The target is inosine-5'-monophosphate dehydrogenase: MARRIADVMTRRVVYLPADTPLDEAAQAMRDQGIGDVVVTQGPAVSGIVTDRDIVVRAVAEGLAPAKTTLGAIATRELIMIEESATVEEAVQAMRSRAVRRLVVCDAERNAVGLLSLSDIALLPLPSAA

The starting antibody Fv, numbered sequentially along each chain: VH: QVQLVQSGAEVKKPGSSVKVSCKASGGTLRYYIFNWVRQAPGQGLEWMGGIIPYDGEANYAQKFQGRVTITADKSTSTAYMELSSLRSEDTAVYYCARSPLLVNDPGSELDVWGQGTTVTVSS VL: QSVLTQPPSASGTPGQRVTISCSGSSSNIGSYLVNWYQQLPGTAPKLLIYDDNERPSGVPDRFSGSKSGTSASLAISGLQSEDEADYYCAAWDRSLSALVFGGGIKLTVL

The predicted pose of the binder on its target:
Amino acid sequence: MARRIADVMTRRVVYLPADTPLDEAAQAMRDQGIGDVVVTQGPAVSGIVTDRDIVVRAVAEGLAPAKTTLGAIATRELIMIEESATVEEAVQAMRSRAVRRLVVCDAERNAVGLLSLSDIALLPLPSAA
Amino acid sequence: QVQLVQSGAEVKKPGSSVKVSCKASGGTLRYYIFNWVRQAPGQGLEWMGGIIPYDGEANYAQKFQGRVTITADKSTSTAYMELSSLRSEDTAVYYCARSPLLVNDPGSELDVWGQGTTVTVSS
Amino acid sequence: QSVLTQPPSASGTPGQRVTISCSGSSSNIGSYLVNWYQQLPGTAPKLLIYDDNERPSGVPDRFSGSKSGTSASLAISGLQSEDEADYYCAAWDRSLSALVFGGGIKLTVL
């Protein structure tokens, strides 16, 4: 049986509203020891921002972090995959859609986790488990 | 370093109300859940509810629905819990505790706790 | 009655390894992250383990958490006298729409 996303995904997914200033988002990332946050607009997931995005899309562009929001720099195209899918299917989806992260959902399309290429690269090989 | 400082101990009569405050200091905390957890003498921990100060959304354990009101003032980083129609079994230590916002887990870890507020209900 | 079931007590001697269990269901531990709290006598609870098996800064590595199915465990190796405390597991329960705690386990260090 191929390894399932549900067994390897990051279940801890921090979110912040899209109108959150970048300096406050960076403080949250530092305080919680995380490198990305999911961005929400109302009750809906609307994007993802990484600490790298803050550096590349805001600091490198000379934007003031206190005057720039998560919504202004968020990656908005979110690719979803069901938690019952295999790791192999997830890697194929990331490659075919040219994304490094997937939003993992349950059968009812609720977000239940994130899966990144780095999550997969750190896992033991299936034959070693 | 974040601290949660609660209001002082209260002695109340049955049928009255109590309002406990919880002030956060040492950072901006409006993007966290402020939870209320109580502990009766010699008993375990019991979640009462929580609030996200940013949007004012409060959630309550069903046991306390109708008797508890949780509010927040995001400008002062202070959360409040008011429990009405007090009974002797409401005698407990009341804690506030914060937790991060997680997409798929509303019961995230309570990473900072207040010192507790003792409420004694006696006739 | 606690939604999450813990034995009421456990004991050990200094240096021993002790395992504390927490049993739930698919509506809580089986679906959500488990957190553990230590409560020393007369004090507020303190976060000990989060996200099933992660330690906050300042918690010694002799504390470890694990989860299998609908059950979670806290292991304490190299038991010390200051580990004498109450220990609570916690997780969200979707059926109750509430954060639920185990009943707590009193650990005695002999």
């Amino acid at each position: 049986m191929a390894r399932r996303i549900a067994d390897v995904m990051t279940r801890r997914v921090v979110y912040l509203p899209a109108d959150t200033p970048l300096d406050e988002a960076a403080q949250a990332m530092r305080d919680q020891g995380i490198g990305d946050v999911v961005v929400t607009q109302g009750p809906a997931v609307s994007g993802i921002v990484t600490d790298r995005d803050i550096v590349v899309r805001a600091v490198a562009e000379g934007l003031a972090p206190a005057k720039t929001t998560l919504g202004a720099i968020a990656t908005r195209e979110l690719i979803m995959i069901e938690e019952s899918a295999t790791v192999e299917e997830a890697v194929q989806a990331m490659r075919s859609r040219a994304v490094r992260r997937l939003v993992v959902c349950d059968a009812e399309r609720n977000a239940v986790g994130l899966l990144s290429l780095s999550d997969i690269a750190l896992l033991p090989l299936p034959s070693a488990a | 370093q974040v601290q949660l400082v609660q209001s002082g101990a209260e002695v109340k009569k049955p049928g009255s109300s109590v309002k406990v405050s919880c002030k956060a200091s040492g950072g901006t905390l409006r993007y966290y859940i402020f939870n209320w957890v109580r502990q009766a003498p010699g008993q375990g921990l019991e979640w009462m509810g929580g609030i996200i100060p940013y949007d004012g959304e409060a959630n309550y354990a069903q046991k306390f629905q109708g008797r508890v009101t949780i509010t927040a003032d995001k400008s002062t980083s202070t959360a409040y819990m008011e429990l009405s129609s007090l009974r002797s079994e409401d005698t407990a230590v009341y804690y506030c505790a914060r937790s991060p916002l997680l997409v798929n887990d509303p019961g995230s870890e309570l990473d900072v706790w207040g010192q507790g507020t003792t409420v004694t209900v006696s006739s | 009655q606690s939604v999450l079931t813990q034995p009421p007590s456990a004991s050990g001697t200094p240096g021993q390894r002790v395992t504390i269990s927490c049993s739930g269901s698919s509506s809580n531990i089986g679906s959500y992250l488990v957190n553990w709290y230590q409560q020393l006598p007369g004090t507020a609870p303190k976060l000990l383990i989060y996200d099933d098996n992660e330690r906050p800064s300042g918690v010694p590595d002799r504390f470890s958490g694990s989860k299998s199915g609908t059950s979670a465990s806290l292991a304490i190796s190299g038991l010390q006298s200051e580990d004498e405390a109450d220990y609570y597991c916690a997780a969200w329960d979707r059926s109750l729409s509430a954060l639920v705690f185990g009943g707590g386990i009193k650990l005695t260090v002999l």

All structures and binding effects described here are predicted by computation and have not been measured at the bench.

The first design makes the edit VH L102->I, and predicted binding is essentially unchanged. In CDR-H3, leucine lies against target R12 and V14, and isoleucine keeps both contacts while also reaching V13. The two similarly sized hydrophobic side chains appear interchangeable here. The starting Fv remains the template, the best design so far and the one that receives the next edits.

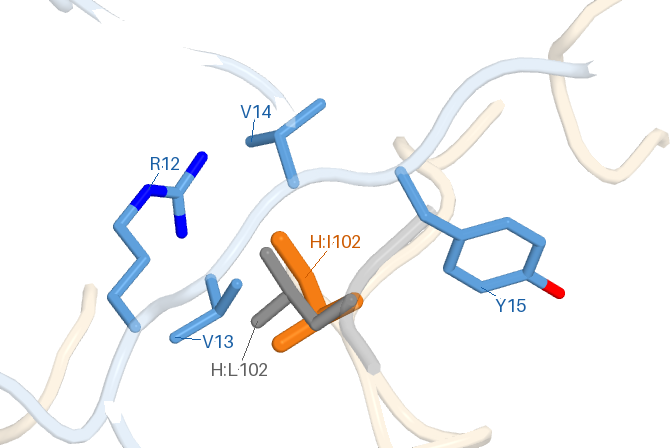
VH L102->I beside target R12, V13, V14 and Y15, with the old side chain in gray, the new one in orange and target residues in blue. These views use one predicted model apiece and draw its polar contacts as dashes; the text counts only contacts that most of the models share.

VH Y32->K + VH L101->I + VL Y50->I is predicted to diminish binding sharply. In the template, VH L101 rests against target Y15, and their backbones share a hydrogen bond. The tyrosines are peripheral, with VH Y32 grazing target D31 and Q32 and VL Y50 grazing target R12. The edited Fv cannot be placed reliably on the target, and the loss cannot be assigned to any one edit.

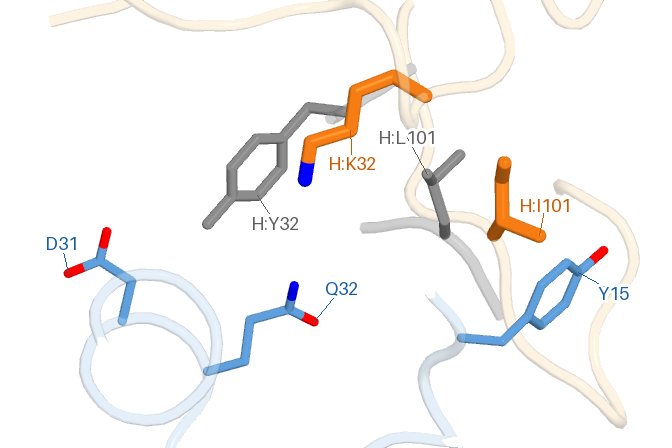
VH L101->I and VH Y32->K with target Y15, D31 and Q32.

With VH L101->V alone, predicted binding is much weaker. No dependable complex emerges to show what becomes of the contact with target Y15. Valine is shorter than leucine and branches next to the backbone, so it may fall short of the tyrosine ring or disturb the backbone pairing.

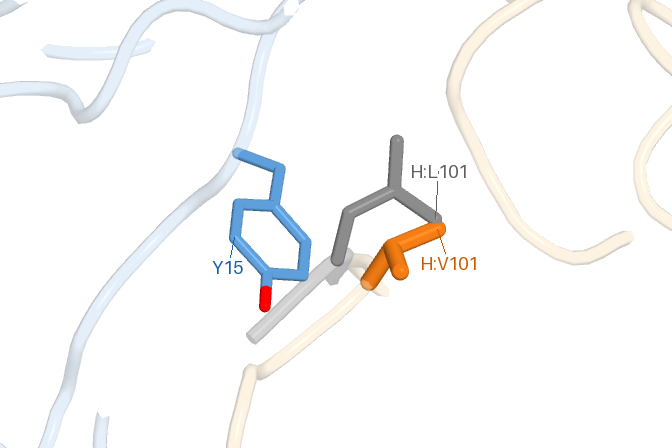
VH L101->V next to target Y15.

The design carrying VH L102->V + VH V103->A is predicted to bind more weakly. In the template, VH L102 covers target R12 and V14, while VH V103 pairs its backbone with target V13 and nestles among V13, Y15, V38 and A111. The new binding geometry is uncertain. Both edits remove hydrophobic surface, which probably leaves this largely nonpolar patch less well filled.

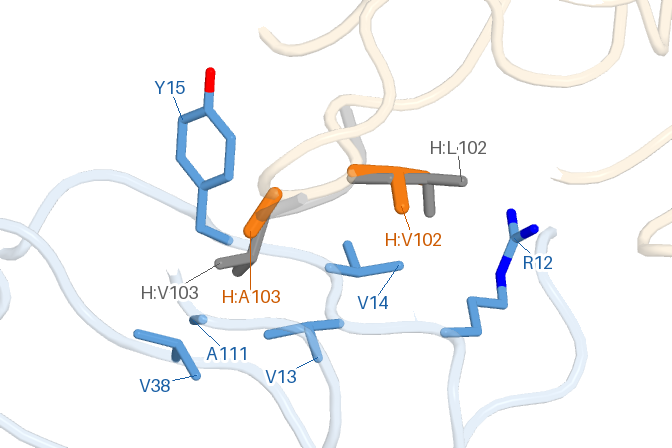
VH L102->V and VH V103->A among target R12, V13, V14, Y15, V38 and A111.

VH R30->K + VH L101->P + VH E109->Y is predicted to be very harmful. The template has salt bridges from VH R30 to target E24 and from VH E109 to target R12. Lysine keeps the charge for the first, but tyrosine gives up the charge for the second, and proline has no backbone NH to offer target Y15. These are plausible costs, though no trustworthy structure confirms them.

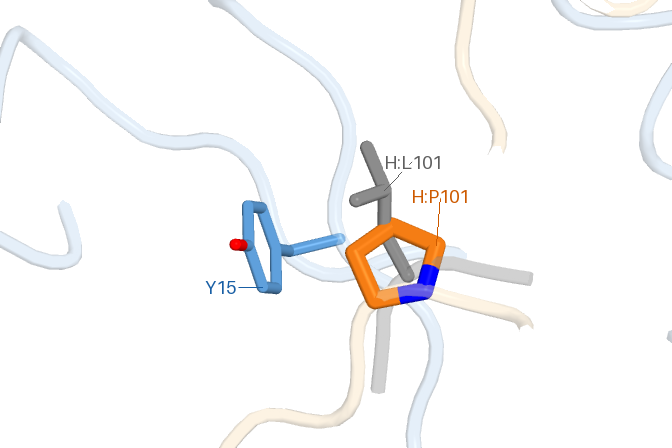
VH L101->P beside target Y15.

The CDR-H1 edit VH T28->S is predicted to be harmless, with no gain either. Threonine only brushes target E24 and Q27, and serine still brushes E24, so the missing methyl group seems to matter little at this edge of the site. The template stays the same.

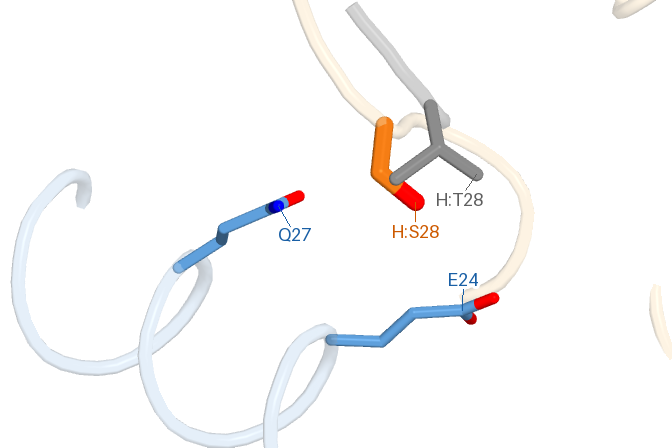
VH T28->S near target E24 and Q27.

For VH L101->Y + VL Y50->Q, predicted binding is weaker. The edits replace the leucine against target Y15 and the framework tyrosine that skims target R12, and the model settles on no clear arrangement. A bulky ring may suit the space beside Y15 less well than leucine, although the VL edit could also contribute.

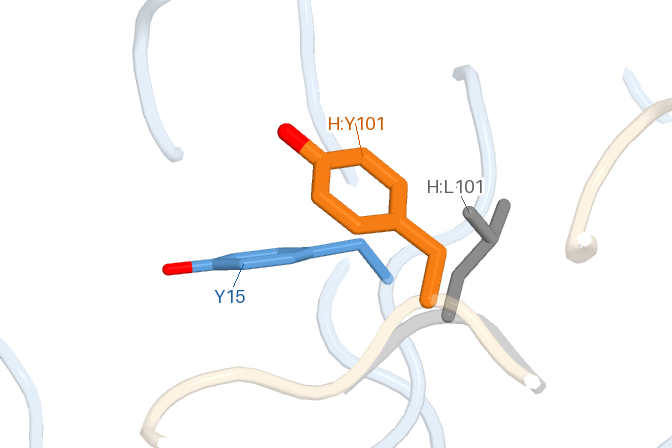
VH L101->Y with target Y15.

VH V103->L + VH N104->F + VL S31->R is predicted to boost binding. VH L103 keeps the backbone hydrogen bond to target V13 and the packing with V13, Y15 and V38, and it touches V45 in place of A111. VH F104 trades asparagine's hydrogen bond to the backbone of target V112 for broader contact across V13, A111, V112 and G113. In CDR-L1, a faint contact with target R11 gives way to a faint one with D106, whose negative charge complements arginine. This design does not separate the three effects, and all three edits enter the new template.

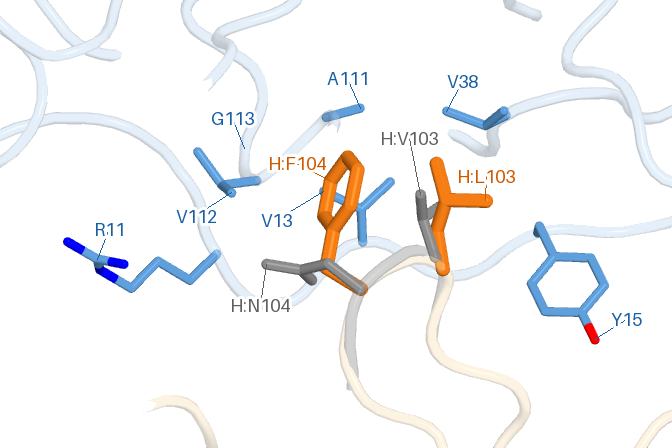
VH V103->L and VH N104->F with target V13, Y15, V38, A111, V112 and G113.

With VH F104->N, the Fv is predicted to bind far more tightly. The restored asparagine again hydrogen-bonds to the backbone of target V112. Nearby, VH P100 comes against target Q32, and VH L103 shifts from target V45 to A111. A small polar side chain that can meet the backbone seems to suit this spot better than a ring with wider contact. The previous gain therefore probably comes from VH V103->L, VL S31->R or both. This design, which keeps those two edits, becomes the template.

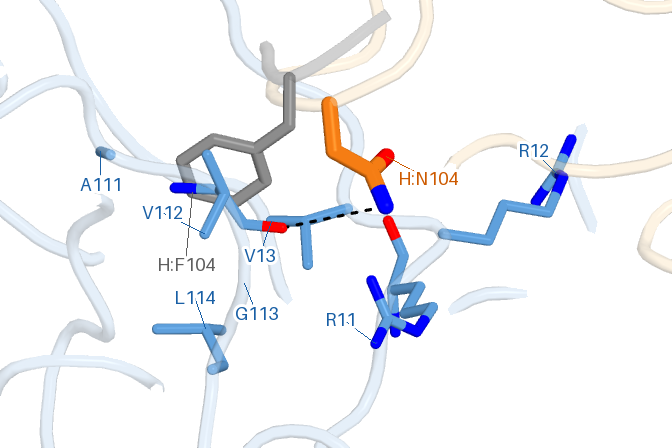
VH F104->N beside target V13, A111, V112 and G113.

Predicted binding is far weaker after VH P100->F. Proline sits against target Q32 in the template, and the phenylalanine design yields no reliable placement. The large ring may not fit there, or proline's rigidity may be needed to shape the stretch of CDR-H3 that pairs with the target backbone.

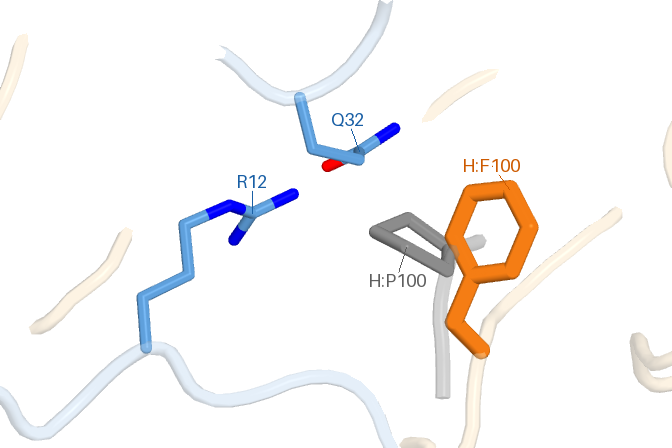
VH P100->F with target R12 and Q32.

VL R31->K leaves predicted binding about where it is. Lysine forms a salt bridge with target D106, which arginine only grazes in the template, so the contacts suggest a gain that does not appear. Either positive side chain seems acceptable, and the template keeps arginine.

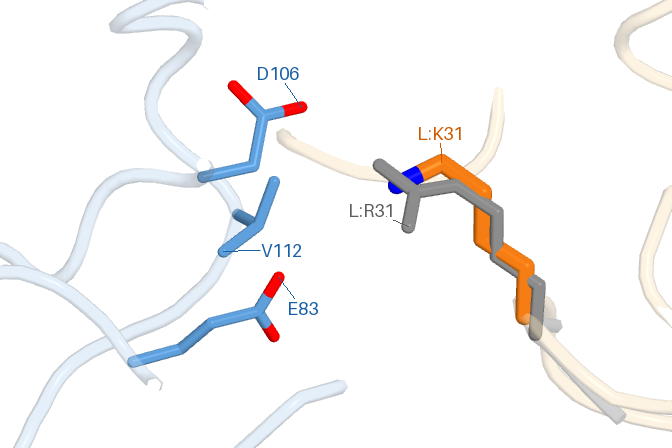
VL R31->K near target E83, D106 and V112.

The combination VH Y31->K + VH Y32->R + VH L103->I is predicted to diminish binding greatly. In the template, VH Y31 spreads over target L16, P17, T20 and E24, and VH Y32 lightly meets target A28, D31 and Q32. VH L103 fits against target V13, Y15 and A111. How the edited Fv would sit is unresolved. Lysine may be a poor substitute for a flat ring, and isoleucine's branching may fit the hydrophobic patch badly, but none of these edits is tested alone.

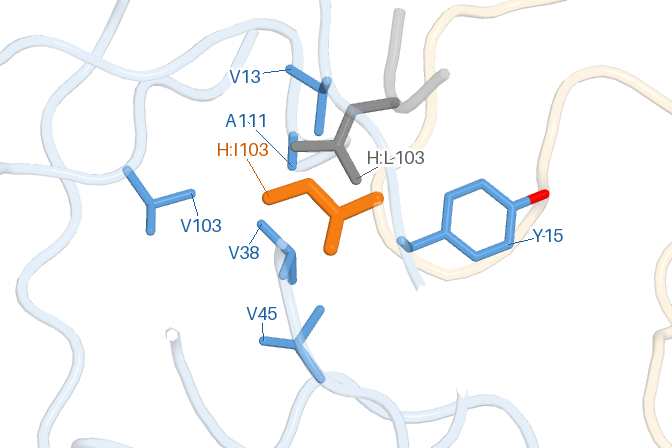
VH L103->I among target V13, Y15, V38, V45 and A111.

With VH R30->K + VH L101->Y + VH E109->W, the design is predicted to bind much more weakly. It again replaces the leucine on target Y15 and removes the acid paired with target R12, while keeping a positive charge for target E24. No credible complex is obtained. The first two of these changes are the likelier causes on chemical grounds, since arginine to lysine is comparatively mild.

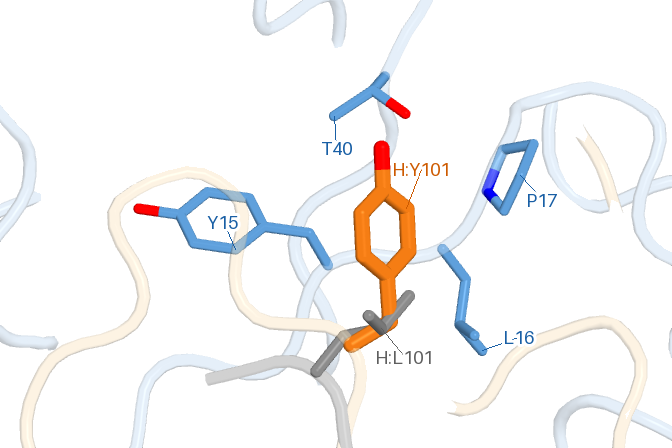
VH L101->Y with target Y15, L16, P17 and T40.

VH R30->T + VH L102->F is predicted to be neutral. Threonine loses the salt bridge to target E24 and makes no lasting contact, while phenylalanine covers target R12 and V14, where the template's leucine meets only V14. Both positions may be tolerant, or a loss at one may offset a gain at the other. Neither edit is carried forward.

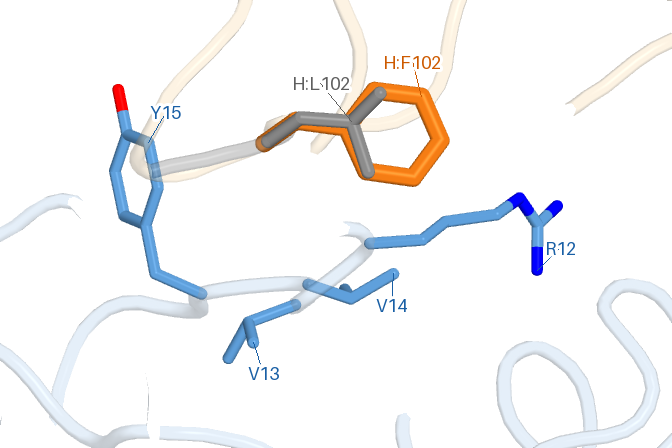
VH L102->F beside target R12, V13, V14 and Y15.

For VH P106->F + VH D111->N, predicted binding is stronger. The contacts do not explain this: neither residue at VH 106 touches the target consistently, and the hydrogen bond from VH D111 to target Q32 fades to a glancing contact with asparagine. An indirect effect on the shape or charge of CDR-H3 is possible. Both edits join the template.

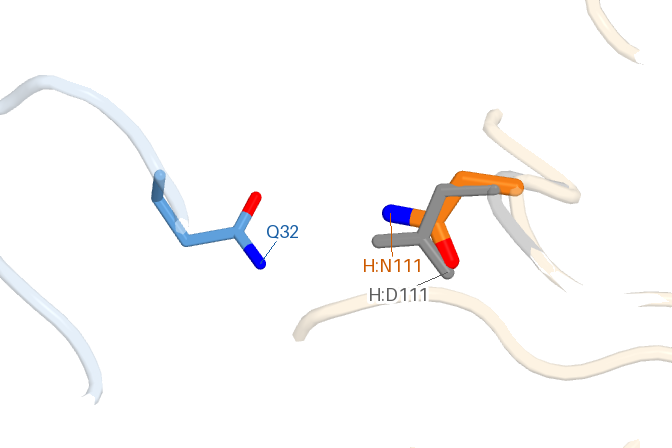
VH D111->N next to target Q32.

VH L101->W + VH E109->R + VL Y50->W is predicted to be severely harmful. In the template, target R12 forms a salt bridge with VH E109 and leans on VL Y50, while VH L101 still pairs with target Y15. The new design has no well-defined bound position. Arginine at VH 109 would probably repel target R12, and either tryptophan could crowd its neighbors. The edits are dropped.

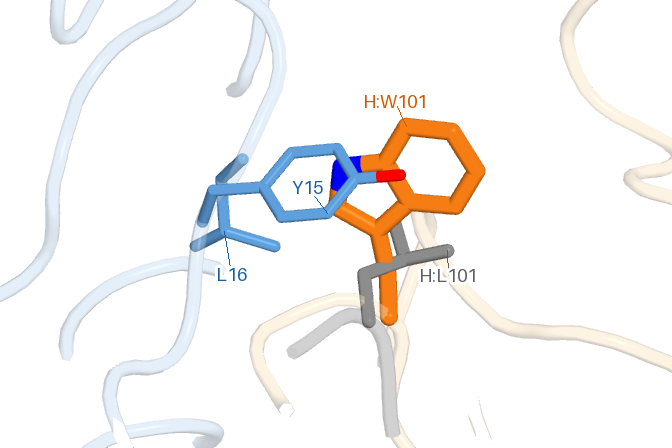
VH L101->W, laid onto the template's pose, with target Y15 and L16.

The best design overall is the starting Fv with VH V103->L + VH P106->F + VH D111->N + VL S31->R. It is predicted to bind far more tightly than the start, and its interface is modelled with confidence.

Its sequence is: VH: QVQLVQSGAEVKKPGSSVKVSCKASGGTLRYYIFNWVRQAPGQGLEWMGGIIPYDGEANYAQKFQGRVTITADKSTSTAYMELSSLRSEDTAVYYCARSPLLLNDFGSELNVWGQGTTVTVSS VL: QSVLTQPPSASGTPGQRVTISCSGSSSNIGRYLVNWYQQLPGTAPKLLIYDDNERPSGVPDRFSGSKSGTSASLAISGLQSEDEADYYCAAWDRSLSALVFGGGIKLTVL

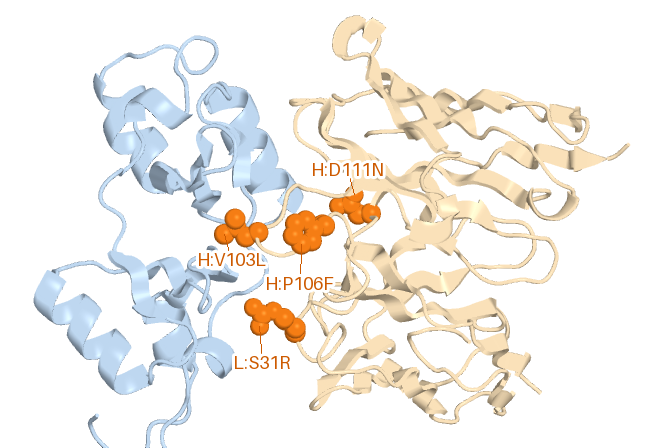
The whole final complex, with the target in pale blue, the Fv in pale orange and the side chains that differ from the start as orange spheres.

Against this target, the predictions favor a CDR-H3 that pairs backbone to backbone with target Y15 and V13 through VH 101 and VH 103. Leucine is preferred at VH 101, where every design with a replacement fares worse, although only valine is tested alone. The best designs also have leucine at VH 103, and VH 102 accommodates leucine, isoleucine and perhaps phenylalanine over target R12 and V14. On either side, proline at VH 100 and asparagine at VH 104 are strongly favored over phenylalanine, even though VH N104 only packs against target V112 in the final model.

Around this core, the favored design places the aromatic VH Y31 and VH Y54 by target P17, with hydrogen bonds to target E24 and D19 respectively. It also matches charges, pairing VH E109 with target R12, VL R31 with target D106 and VL R94 with target E108. VH F106 and VH N111 are favored as a pair, for unclear reasons. The predictions argue against large rings at VH 100 and VH 104 and against replacing VH L101. Less directly, because the evidence comes from combined edits, they also discourage shrinking VH 102 and VH 103 together, losing the ring at VH 31 or removing the acid at VH 109.